Side-chain changes in a nanobody against an archaeal 6-pyruvoyl tetrahydropterin synthase family protein

The target, from a Thermoplasmatota archaeon, had the sequence: MNSIRLELDGWEKSITFSACHILPGHEKCGRMHGHNYAIHLRIEGEPKGKGVVYDFVPIKTKLKEIAERFDHGVLIPAGSENVNIKEDEVLFEIEEDRYIFPKTDSIIMDLERTTAEYLAKYILEKIIEEMRFPDNIKAVEIGVDESRGQGAWARRELDE

The starting nanobody had the sequence: QVQLVESGGGLVQAGGSLRLSCAASGRTISKYIFGWFRQAPGKEREFVAAIFQVKGKTYYADSVKGRFTISRDNAKNTVYLQMNSLKPEDTAVYYCAAADDVIKFFYRYEEYDYWGQGTQVTVSS

A model of the two together, with the target as the first chain:
Amino acid sequence: MNSIRLELDGWEKSITFSACHILPGHEKCGRMHGHNYAIHLRIEGEPKGKGVVYDFVPIKTKLKEIAERFDHGVLIPAGSENVNIKEDEVLFEIEEDRYIFPKTDSIIMDLERTTAEYLAKYILEKIIEEMRFPDNIKAVEIGVDESRGQGAWARRELDE
Amino acid sequence: QVQLVESGGGLVQAGGSLRLSCAASGRTISKYIFGWFRQAPGKEREFVAAIFQVKGKTYYADSVKGRFTISRDNAKNTVYLQMNSLKPEDTAVYYCAAADDVIKFFYRYEEYDYWGQGTQVTVSS
């Protein structure tokens, strides 16, 4: 196996954002709460030229831009049955509880849930779409931590 | 990058119907939030309707609720606006717009990255 794995640790590189959310149907996570999130990257590939697998600088910049889009927000899953998005506010209803968020605080996402798994998959898809990966790159992974040591990872194989 | 082209506008009497189409090319529409906006002479573009991909969730301006229906057909890479019970105040250039699947203000035209050239709708008395 000739593949080398490169890693970017979001905690160490300050690829982080603070956000809050609600996960309906969970006892603890069903209450409004927040996390400091980190975004991690793994790239698997073969060295080329001068022994380099991939240049981290552009993708690190892109990941920081993505983190900034979520930062200081309430993550709102537009596809949730509990969510009603109005002109100036977002209403999140769970049984008898009603949460009303200003639109300016709300990060409206075309997702059913805002779990780390969904966030990791979303960010991975953005990276694949917006970045260039030469043919020596075999796989790309995005991790999203909700705290140090706890998170989810999404992976895409690049077969070309 | 997605390119948007509207069609289906025209002249119609009050109470009539029109169906606008927004054909997308360059990428499939499954990753975008789509909006319809309209602009009457001397006014800013105003929100008409938006459609999300997940569960086909839709939102409408109060002035068009119950009369207009936004829909999408991912297989045809097309977004539609069915306009019923048209009124003279619906007269405007109608624009189709697309945005990333994460936005804060889908009611505001500044949040949309891609725009069509517009199609004229004129409703006569």
């Amino acid at each position: 196996m000739n593949s080398i794995r490169l890693e970017l640790d979001g905690w160490e590189k300050s690829i982080t954002f603070s956000a809050c959310h609600i996960l309906p149907g969970h006892e603890k996570c069903g209450r409004m709460h927040g996390h400091n999130y980190a975004i991690h990257l793994r790239i698997e590939g073969e060295p080329k030229g001068k022994g380099v697998v991939y240049d981290f600088v552009p993708i690190k910049t892109k990941l920081k831009e993505i983190a900034e889009r979520f930062d200081h927000g309430v993550l709102i899953p537009a596809g949730s049955e509990n969510v009603n998005i109005k002109e100036d506010e977002v209403l999140f209803e769970i049984e008898e509880d009603r949460y009303i968020f200003p639109k300016t605080d709300s990060i409206i996402m075309d997702l059913e849930r805002t779990t780390a798994e969904y966030l990791a998959k979303y960010i991975l898809e953005k990276i694949i779409e917006e970045m260039r990966f030469p043919d020596n790159i075999k796989a790309v992974e995005i991790g999203v931590d909700e705290s140090r040591g706890q998170g989810a990872w999404a992976r895409r194989e690049l077969d070309e | 990058q997605v390119q948007l082209v509207e069609s289906g506008g025209g002249l119609v009497q009050a109470g009539g119907s029109l169906r606008l189409s927004c054909a997308a090319s360059g990428r499939t529409i499954s990753k975008y939030i789509f909006g319809w906006f309209r602009q009457a002479p001397g006014k800013e573009r105003e929100f008409v309707a938006a459609i999300f991909q997940v569960k086909g969730k839709t939102y409408y301006a109060d002035s068009v609720k119950g009369r207009f229906t936004i829909s999408r057909d991912n297989a045809k890479n097309t977004v539609y606006l069915q306009m019923n019970s048209l009124k003279p105040e619906d007269t405007a250039v109608y624009y189709c717009a697309a945005a990333d699947d994460v936005i804060k203000f889908f009611y505001r035209y500044e949040e949309y990255d891609y725009w069509g050239q517009g199609t004229q709708v004129t409703v006569s008395s």

The site centred on a target strand, Ser106 to Met109, which led into an acidic loop bearing Asp110 and Glu112. On one side lay helices carrying Arg69, Phe70, Tyr122, Glu125, Lys126 and Glu129; on the other lay the strands and loops from Ala78 to Val90. All structures and effects on binding were computed, by judging predicted interfaces, and none was measured. Numbering is sequential along each chain rather than by an antibody scheme, and residues belong to the binder unless assigned to the target.

1. The first variant combined Ile33→Val, Phe52→Tyr, Asp100→Thr and Phe105→Tyr. Ile33 had grazed target Asp110, Phe52 had rested on target Ala78, Ile108 and Asp110, Asp100 had formed salt bridges with target Arg69 and Lys126, and Phe105 had lain against target Lys103 and Thr104. The prediction was that binding went down from the start. No reliable pose emerged, although the lost negative charge was one plausible cause.

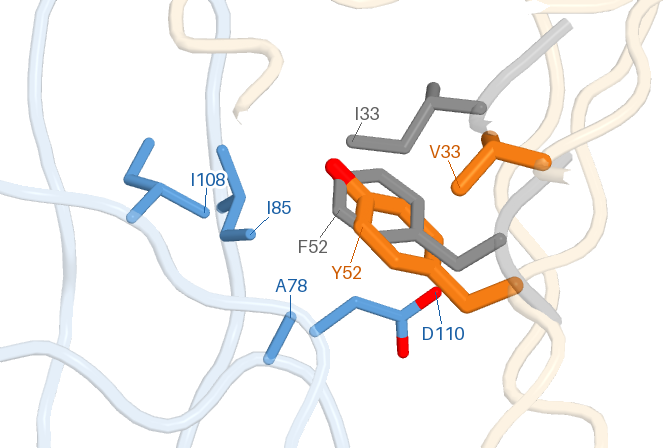
Phe52→Tyr and Ile33→Val near target Ala78, Ile108 and Asp110, with old side chains gray, new ones orange and target residues blue. Dashes in these pictures mark polar contacts in a single prediction; the text goes by what most predictions agree on, which may be fewer bonds.

2. Lys57→Met, Asp100→Val, Ile103→Tyr and Phe105→Tyr were tried together. Lys57 had hydrogen-bonded to the backbone of target Ala78, Ser80 and Val83, and Ile103 had paired backbones with target Ile108. Versus the start, this was probably the weaker binder. Its placement was uncertain, but valine could not have kept the salt bridges of Asp100.

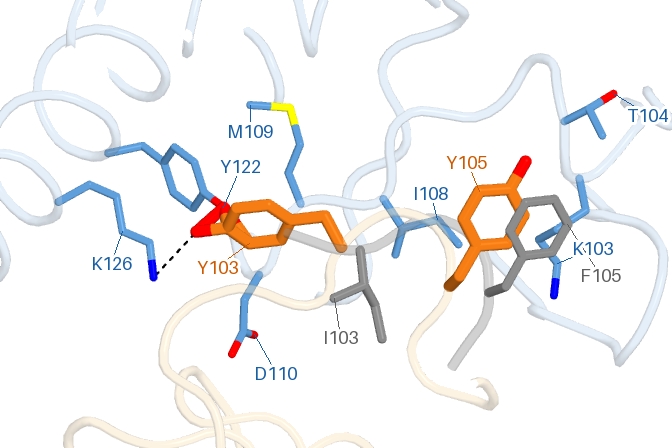
Ile103→Tyr and Phe105→Tyr near target Lys103, Thr104 and Ile108.

3. This variant carried Tyr59→Phe, Asp100→Thr, Lys104→Ala and Phe106→Ser. Tyr59 and Phe106 had both leaned on target Ile85, while Lys104 had only skimmed the central strand and its neighbours. Incorporating these changes was predicted to reduce affinity. The complex could not be modelled with confidence; losing both the charge at 100 and a ring against target Ile85 may have contributed.

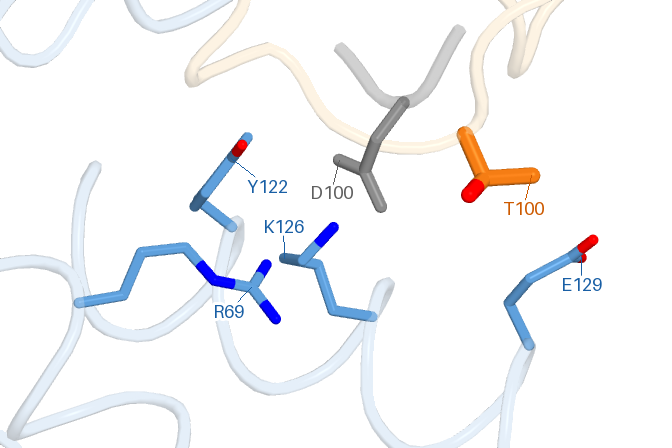
Asp100→Thr beside target Arg69, Tyr122 and Lys126.

4. Phe52→His, Val54→Ala and Asp101→Tyr altered three residues around target Asp110. Val54 had also touched target Leu111 and Glu112, and Asp101 had hydrogen-bonded to target Tyr122. The computed verdict was weakened binding relative to the start. No dependable pose was found, so reduced nonpolar contact at 52 and 54 remained only a possible explanation.

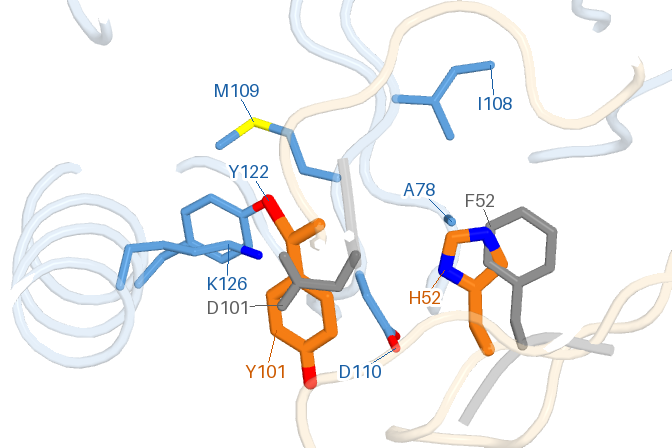
Asp101→Tyr and Phe52→His around target Ile108, Asp110 and Tyr122.

5. Phe52→Leu, Val54→Lys, Val102→Pro and Phe106→Leu changed four nonpolar contacts, including that of Val102 with target Phe70, Met109 and Tyr122. With these in place, predicted binding fell. The binder had no settled position; proline may have distorted the CDR3 backbone beside the target strand.

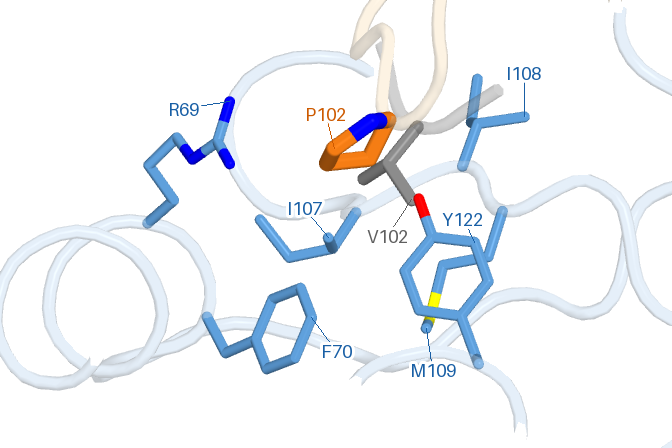
Val102→Pro beside target Phe70, Met109 and Tyr122.

6. Asp101→Thr was paired with Lys104→Arg. Asp101 had bonded to the backbone of target Asp110 and to target Tyr122, whereas Lys104 had made only glancing contacts. The prediction was that binding went sharply up, and both changes were carried forward. Thr101 kept the backbone bond and packed against target Asp110, while Arg104 lay along target Ile107 and bonded to the backbone of target Thr104. Removing a negative charge beside an acidic residue and anchoring the long side chain may both have helped.

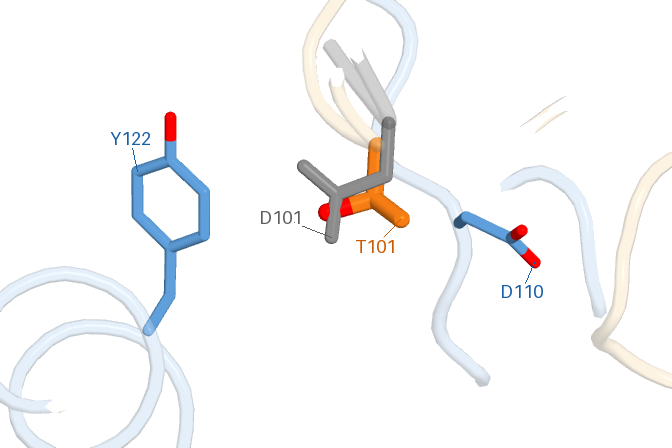
Asp101→Thr between target Asp110 and Tyr122.

7. Ile33→Thr, Lys57→Arg and Thr101→Ser came next. Ile33 and Thr101 had both contacted target Asp110, and Lys57 the backbone of target Ala78. Versus the best design so far, this was probably a much weaker binder. Thr33 gained a hydrogen bond to target Asp110 and Arg57 reached the backbone of target Ser80 and Val83, but Lys55 lost its salt bridge to target Glu112. The added polar bonds apparently did not compensate for that loss or for the smaller side chains.

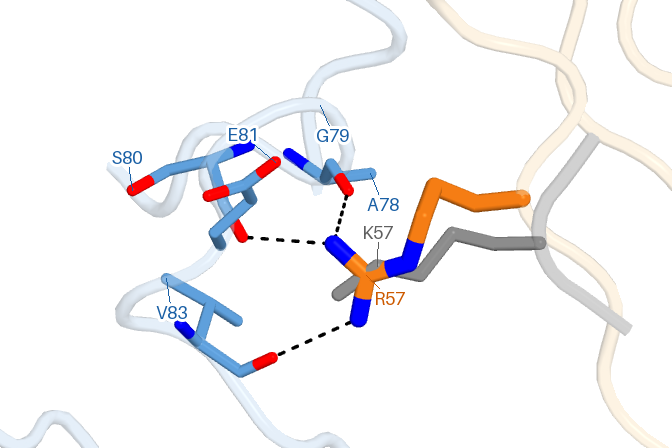
Lys57→Arg beside target Ala78, Ser80 and Val83.

8. This variant combined Gln53→Glu, Phe105→Trp, Tyr107→Phe and Arg108→Ser. Gln53 had made a backbone hydrogen bond with target Asp110, Phe105 had touched target Lys103 and Thr104, Tyr107 had brushed target Glu87 and Lys103, and Arg108 had lacked a stable partner. Incorporating them was predicted to boost affinity, and all four were kept. Trp105 spread across target Ile85, Glu87 to Val90, Lys103 and Ile108, and bonded to the backbone of target Glu87. Its larger ring, which can donate a hydrogen bond, was the likeliest contributor, though it was not tested alone.

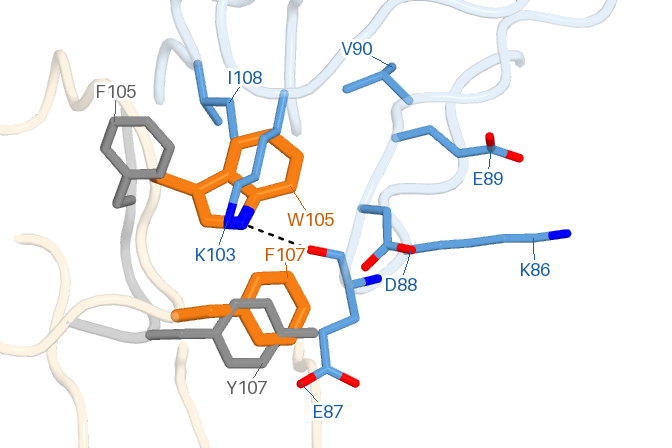
Phe105→Trp and Tyr107→Phe among target Lys86 to Val90, Lys103 and Ile108.

9. Lys31→Asp, Val54→Leu, Lys55→Asn and Arg104→Ser were made together. Lys31 and Lys55 had formed salt bridges with target Glu125 and Glu112 respectively, Val54 had sat between target Gly79 and the acidic loop, and Arg104 had covered target Ile107. The computed verdict was greatly weakened binding. Both bridges vanished, Asp31 approached the like charge of target Glu129, Leu54 left target Gly79, and Ser104 scarcely reached the strand. Charge pairing and packing probably both suffered.

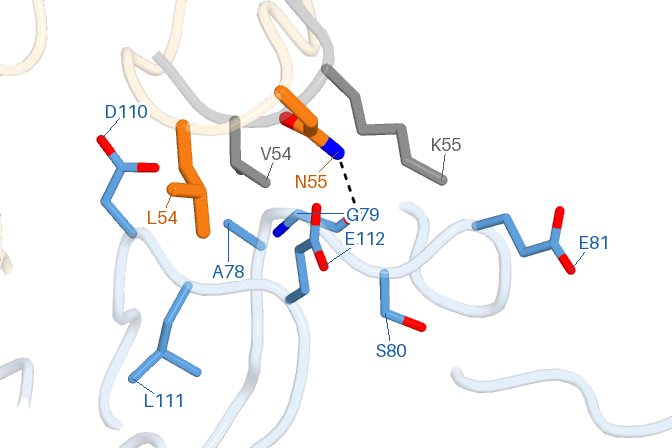
Val54→Leu and Lys55→Asn between target Gly79 and Glu112.

10. Lys31→Asp was next paired with Glu53→Asp, at the positions that had engaged target Glu125 and Asp110 respectively. With these in place, predicted binding stayed about level, and neither was adopted. Asp53 retained the backbone bond, while Asp31 made no lasting contact. The Lys31 salt bridge therefore seemed dispensable, suggesting that the previous variant's decline arose mainly elsewhere.

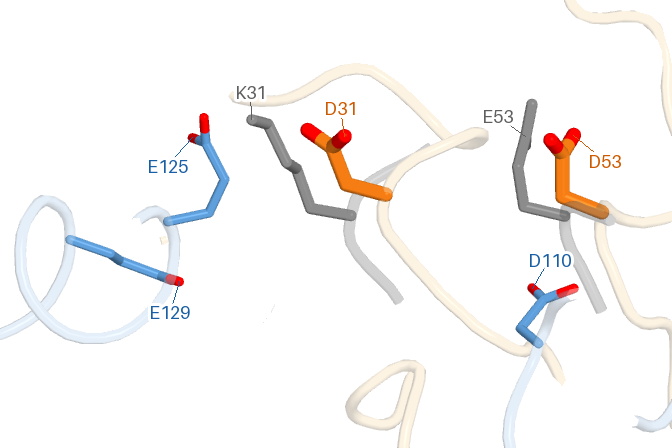
Lys31→Asp and Glu53→Asp with target Asp110, Glu125 and Glu129.

11. Val54→Ile, Asp100→Phe and Thr101→Pro replaced two contacts with target Asp110 and the residue bridging target Arg69 and Lys126. The prediction was that binding went far down. Phe100 lay against target Tyr122, Lys126, Glu129 and Glu130, Ile54 lost target Leu111, Pro101 kept its backbone bond, and Lys55 parted from target Glu112. A neutral ring was probably a poor substitute for an acid between two positive charges.

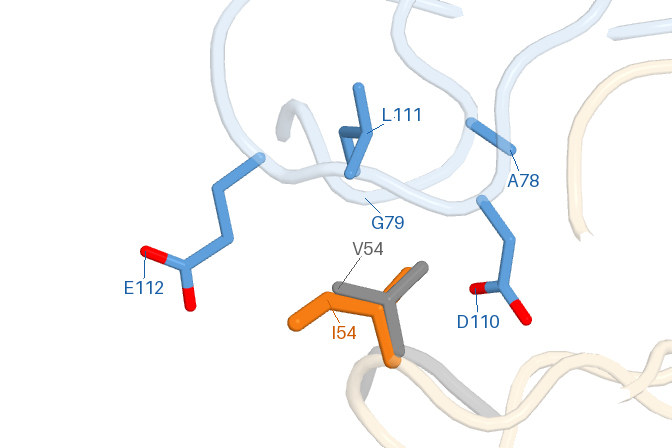
Val54→Ile among target Gly79, Asp110, Leu111 and Glu112.

12. This variant joined Lys57→Ile, Thr101→Pro and Phe106→Pro. Lys57 had bonded to target Ala78, Thr101 had packed against target Asp110, and Phe106 against target Ile85 and Ile108. Versus the best design so far, it was probably the stronger binder, and it took over that role. Ile57 made little contact, Pro101 rested on target Tyr122, and Pro106 stayed on target Ile85. Lys55 and Tyr59 gained bonds to the backbone of target Gly79 and Ile85 respectively. The prolines may have stiffened CDR3 in a useful shape, and Pro101 now seemed an unlikely cause of the preceding loss.

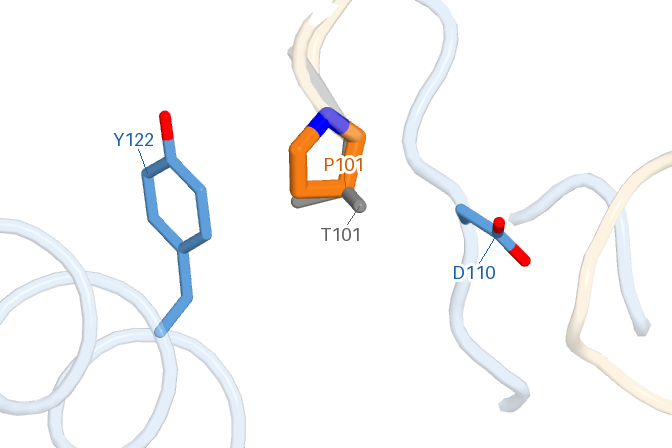
Thr101→Pro between target Asp110 and Tyr122.

13. Phe34→Met, Gly56→Asp and Glu111→Asn, all at positions without steady target contact, accompanied Pro101→Thr, where proline had touched target Tyr122. Incorporating them was predicted to raise affinity, and all were retained. Thr101 returned to packing against target Asp110, while the other three stayed clear of the target. These contacts did not clearly explain the gain.

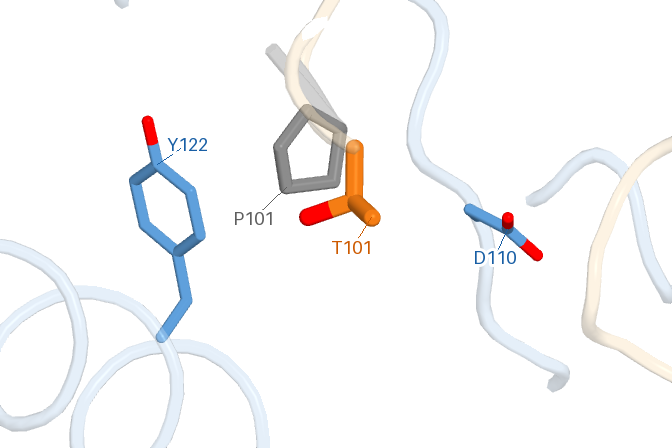
Pro101→Thr between target Asp110 and Tyr122.

14. Arg27→Asn, Asp100→Glu, Thr101→His and Ile103→Met were introduced together. Arg27 had formed a salt bridge with target Glu129, Asp100 had bonded to target Tyr122 as well as its two basic partners, and Thr101 and Ile103 had packed against target Asp110 and Ile108 respectively. The computed verdict was weakened binding. Asn27 offered only a hydrogen bond, His101 added one to target Asp110, and Met103 kept just its backbone pairing. Glu100 preserved both bridges but left target Tyr122 and neared target Glu130, suggesting that length mattered as well as charge.

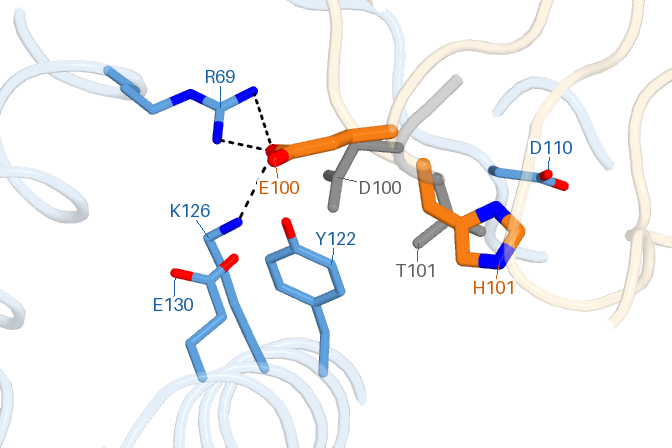
Asp100→Glu and Thr101→His among target Arg69, Asp110, Tyr122, Lys126 and Glu130.

15. This variant carried Arg27→His, Glu53→Asn, Val54→Asp and Phe107→Tyr. Arg27 had engaged target Glu129, Glu53 and Val54 the acidic loop, and Phe107 target Ile85. With these in place, predicted binding fell steeply. His27 lost contact, Asn53 kept its backbone bond, and Tyr107 bonded to the backbone of target Ile85 as Tyr59 ceased to. Asp54 sat close to target Glu112, so repulsion probably compounded the lost salt bridge.

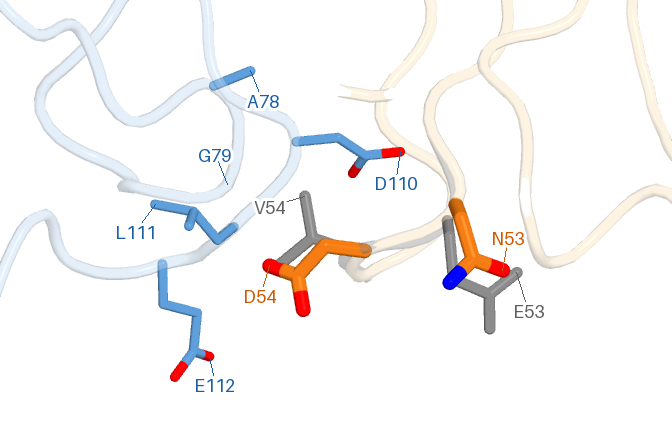
Val54→Asp and Glu53→Asn beside target Asp110, Leu111 and Glu112.

16. Glu53→Leu and Val54→Gly changed neighbours that had each made a backbone hydrogen bond with target Asp110; Val54 had also touched target Gly79, Leu111 and Glu112. The prediction was that binding went markedly down. Leu53 kept its bond and added packing, but Gly54 hardly met the target, and Lys55 released target Gly79. Removing the valine probably left a gap and loosened CDR2.

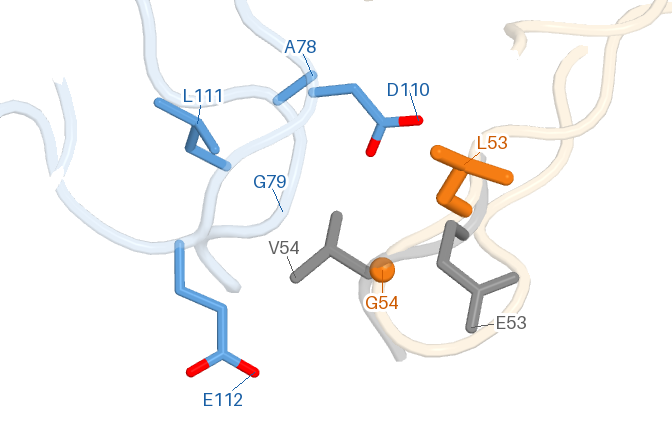
Val54→Gly and Glu53→Leu near target Gly79 and Asp110 to Glu112.

17. Lys31→Ile, Tyr32→Ser, Asp100→Asn and Thr101→Lys were combined. Lys31 and Asp100 had held salt bridges to the target helices, while Tyr32 had grazed target Asp110 and Thr101 had packed against it. Versus the best design so far, this was probably a far weaker binder. Ser32 bonded to target Asp110 and Lys101 rested on target Tyr122, but the bridges at 31, 100 and 27 disappeared. Asparagine, similar to aspartate in shape, made only faint contact, suggesting that position 100 needed its charge.

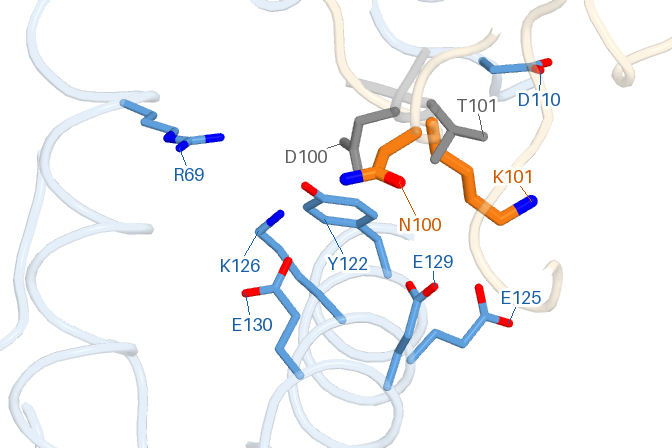
Thr101→Lys and Asp100→Asn among target Arg69, Asp110, Tyr122 and Lys126.

18. Tyr59→Glu, Ile103→His and Pro106→Tyr replaced residues that had covered target Ile85 (Tyr59) and Ile108 (the other two). Incorporating them was predicted to reduce affinity greatly. No trustworthy pose was obtained, but more polar side chains may have suited this hydrophobic patch poorly.

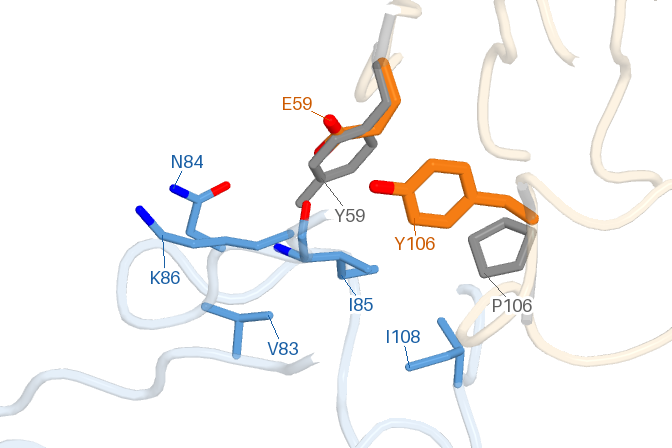
Tyr59→Glu and Pro106→Tyr near target Ile85 and Ile108, with the variant laid onto the earlier design's pose.

The best design overall was variant 13, which had a confidently modelled interface and was predicted to bind far better than the start. It carried Phe34→Met, Gln53→Glu, Gly56→Asp, Lys57→Ile, Asp101→Thr, Lys104→Arg, Phe105→Trp, Phe106→Pro, Tyr107→Phe, Arg108→Ser and Glu111→Asn.

Its sequence was: QVQLVESGGGLVQAGGSLRLSCAASGRTISKYIMGWFRQAPGKEREFVAAIFEVKDITYYADSVKGRFTISRDNAKNTVYLQMNSLKPEDTAVYYCAAADTVIRWPFSYENYDYWGQGTQVTVSS

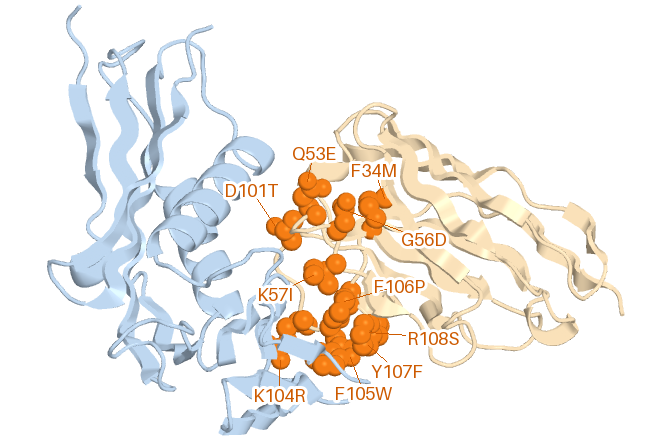
The final complex, with the target pale blue, the binder pale orange and side chains that differ from the start as orange spheres.

Because the changes came in groups, the preferences of single positions remained inferences. The predictions favored a CDR3 that paired its backbone with target Ile108 and Asp110, through Ile103 and a compact, uncharged residue at 101, threonine or proline. They favored aspartate at 100 between target Arg69 and Lys126, Val102 against target Phe70, Met109 and Tyr122, a long arginine at 104 over target Ile107, and tryptophan at 105 reaching target Val90. Phe52, Tyr59, Pro106 and Phe107 supplied nonpolar cover for target Ile85 and Ile108. Valine suited 54, with the positive charges of Lys55 and Arg27 facing target Glu112 and Glu129, whereas Lys31 appeared optional.

Every variant that replaced Phe52, Val54, Asp100 or Ile103 was predicted to bind less well. The predictions argued against neutralising or lengthening Asp100, placing an acid at 54 or 101 beside the acidic loop, and trading close packing for extra hydrogen bonds.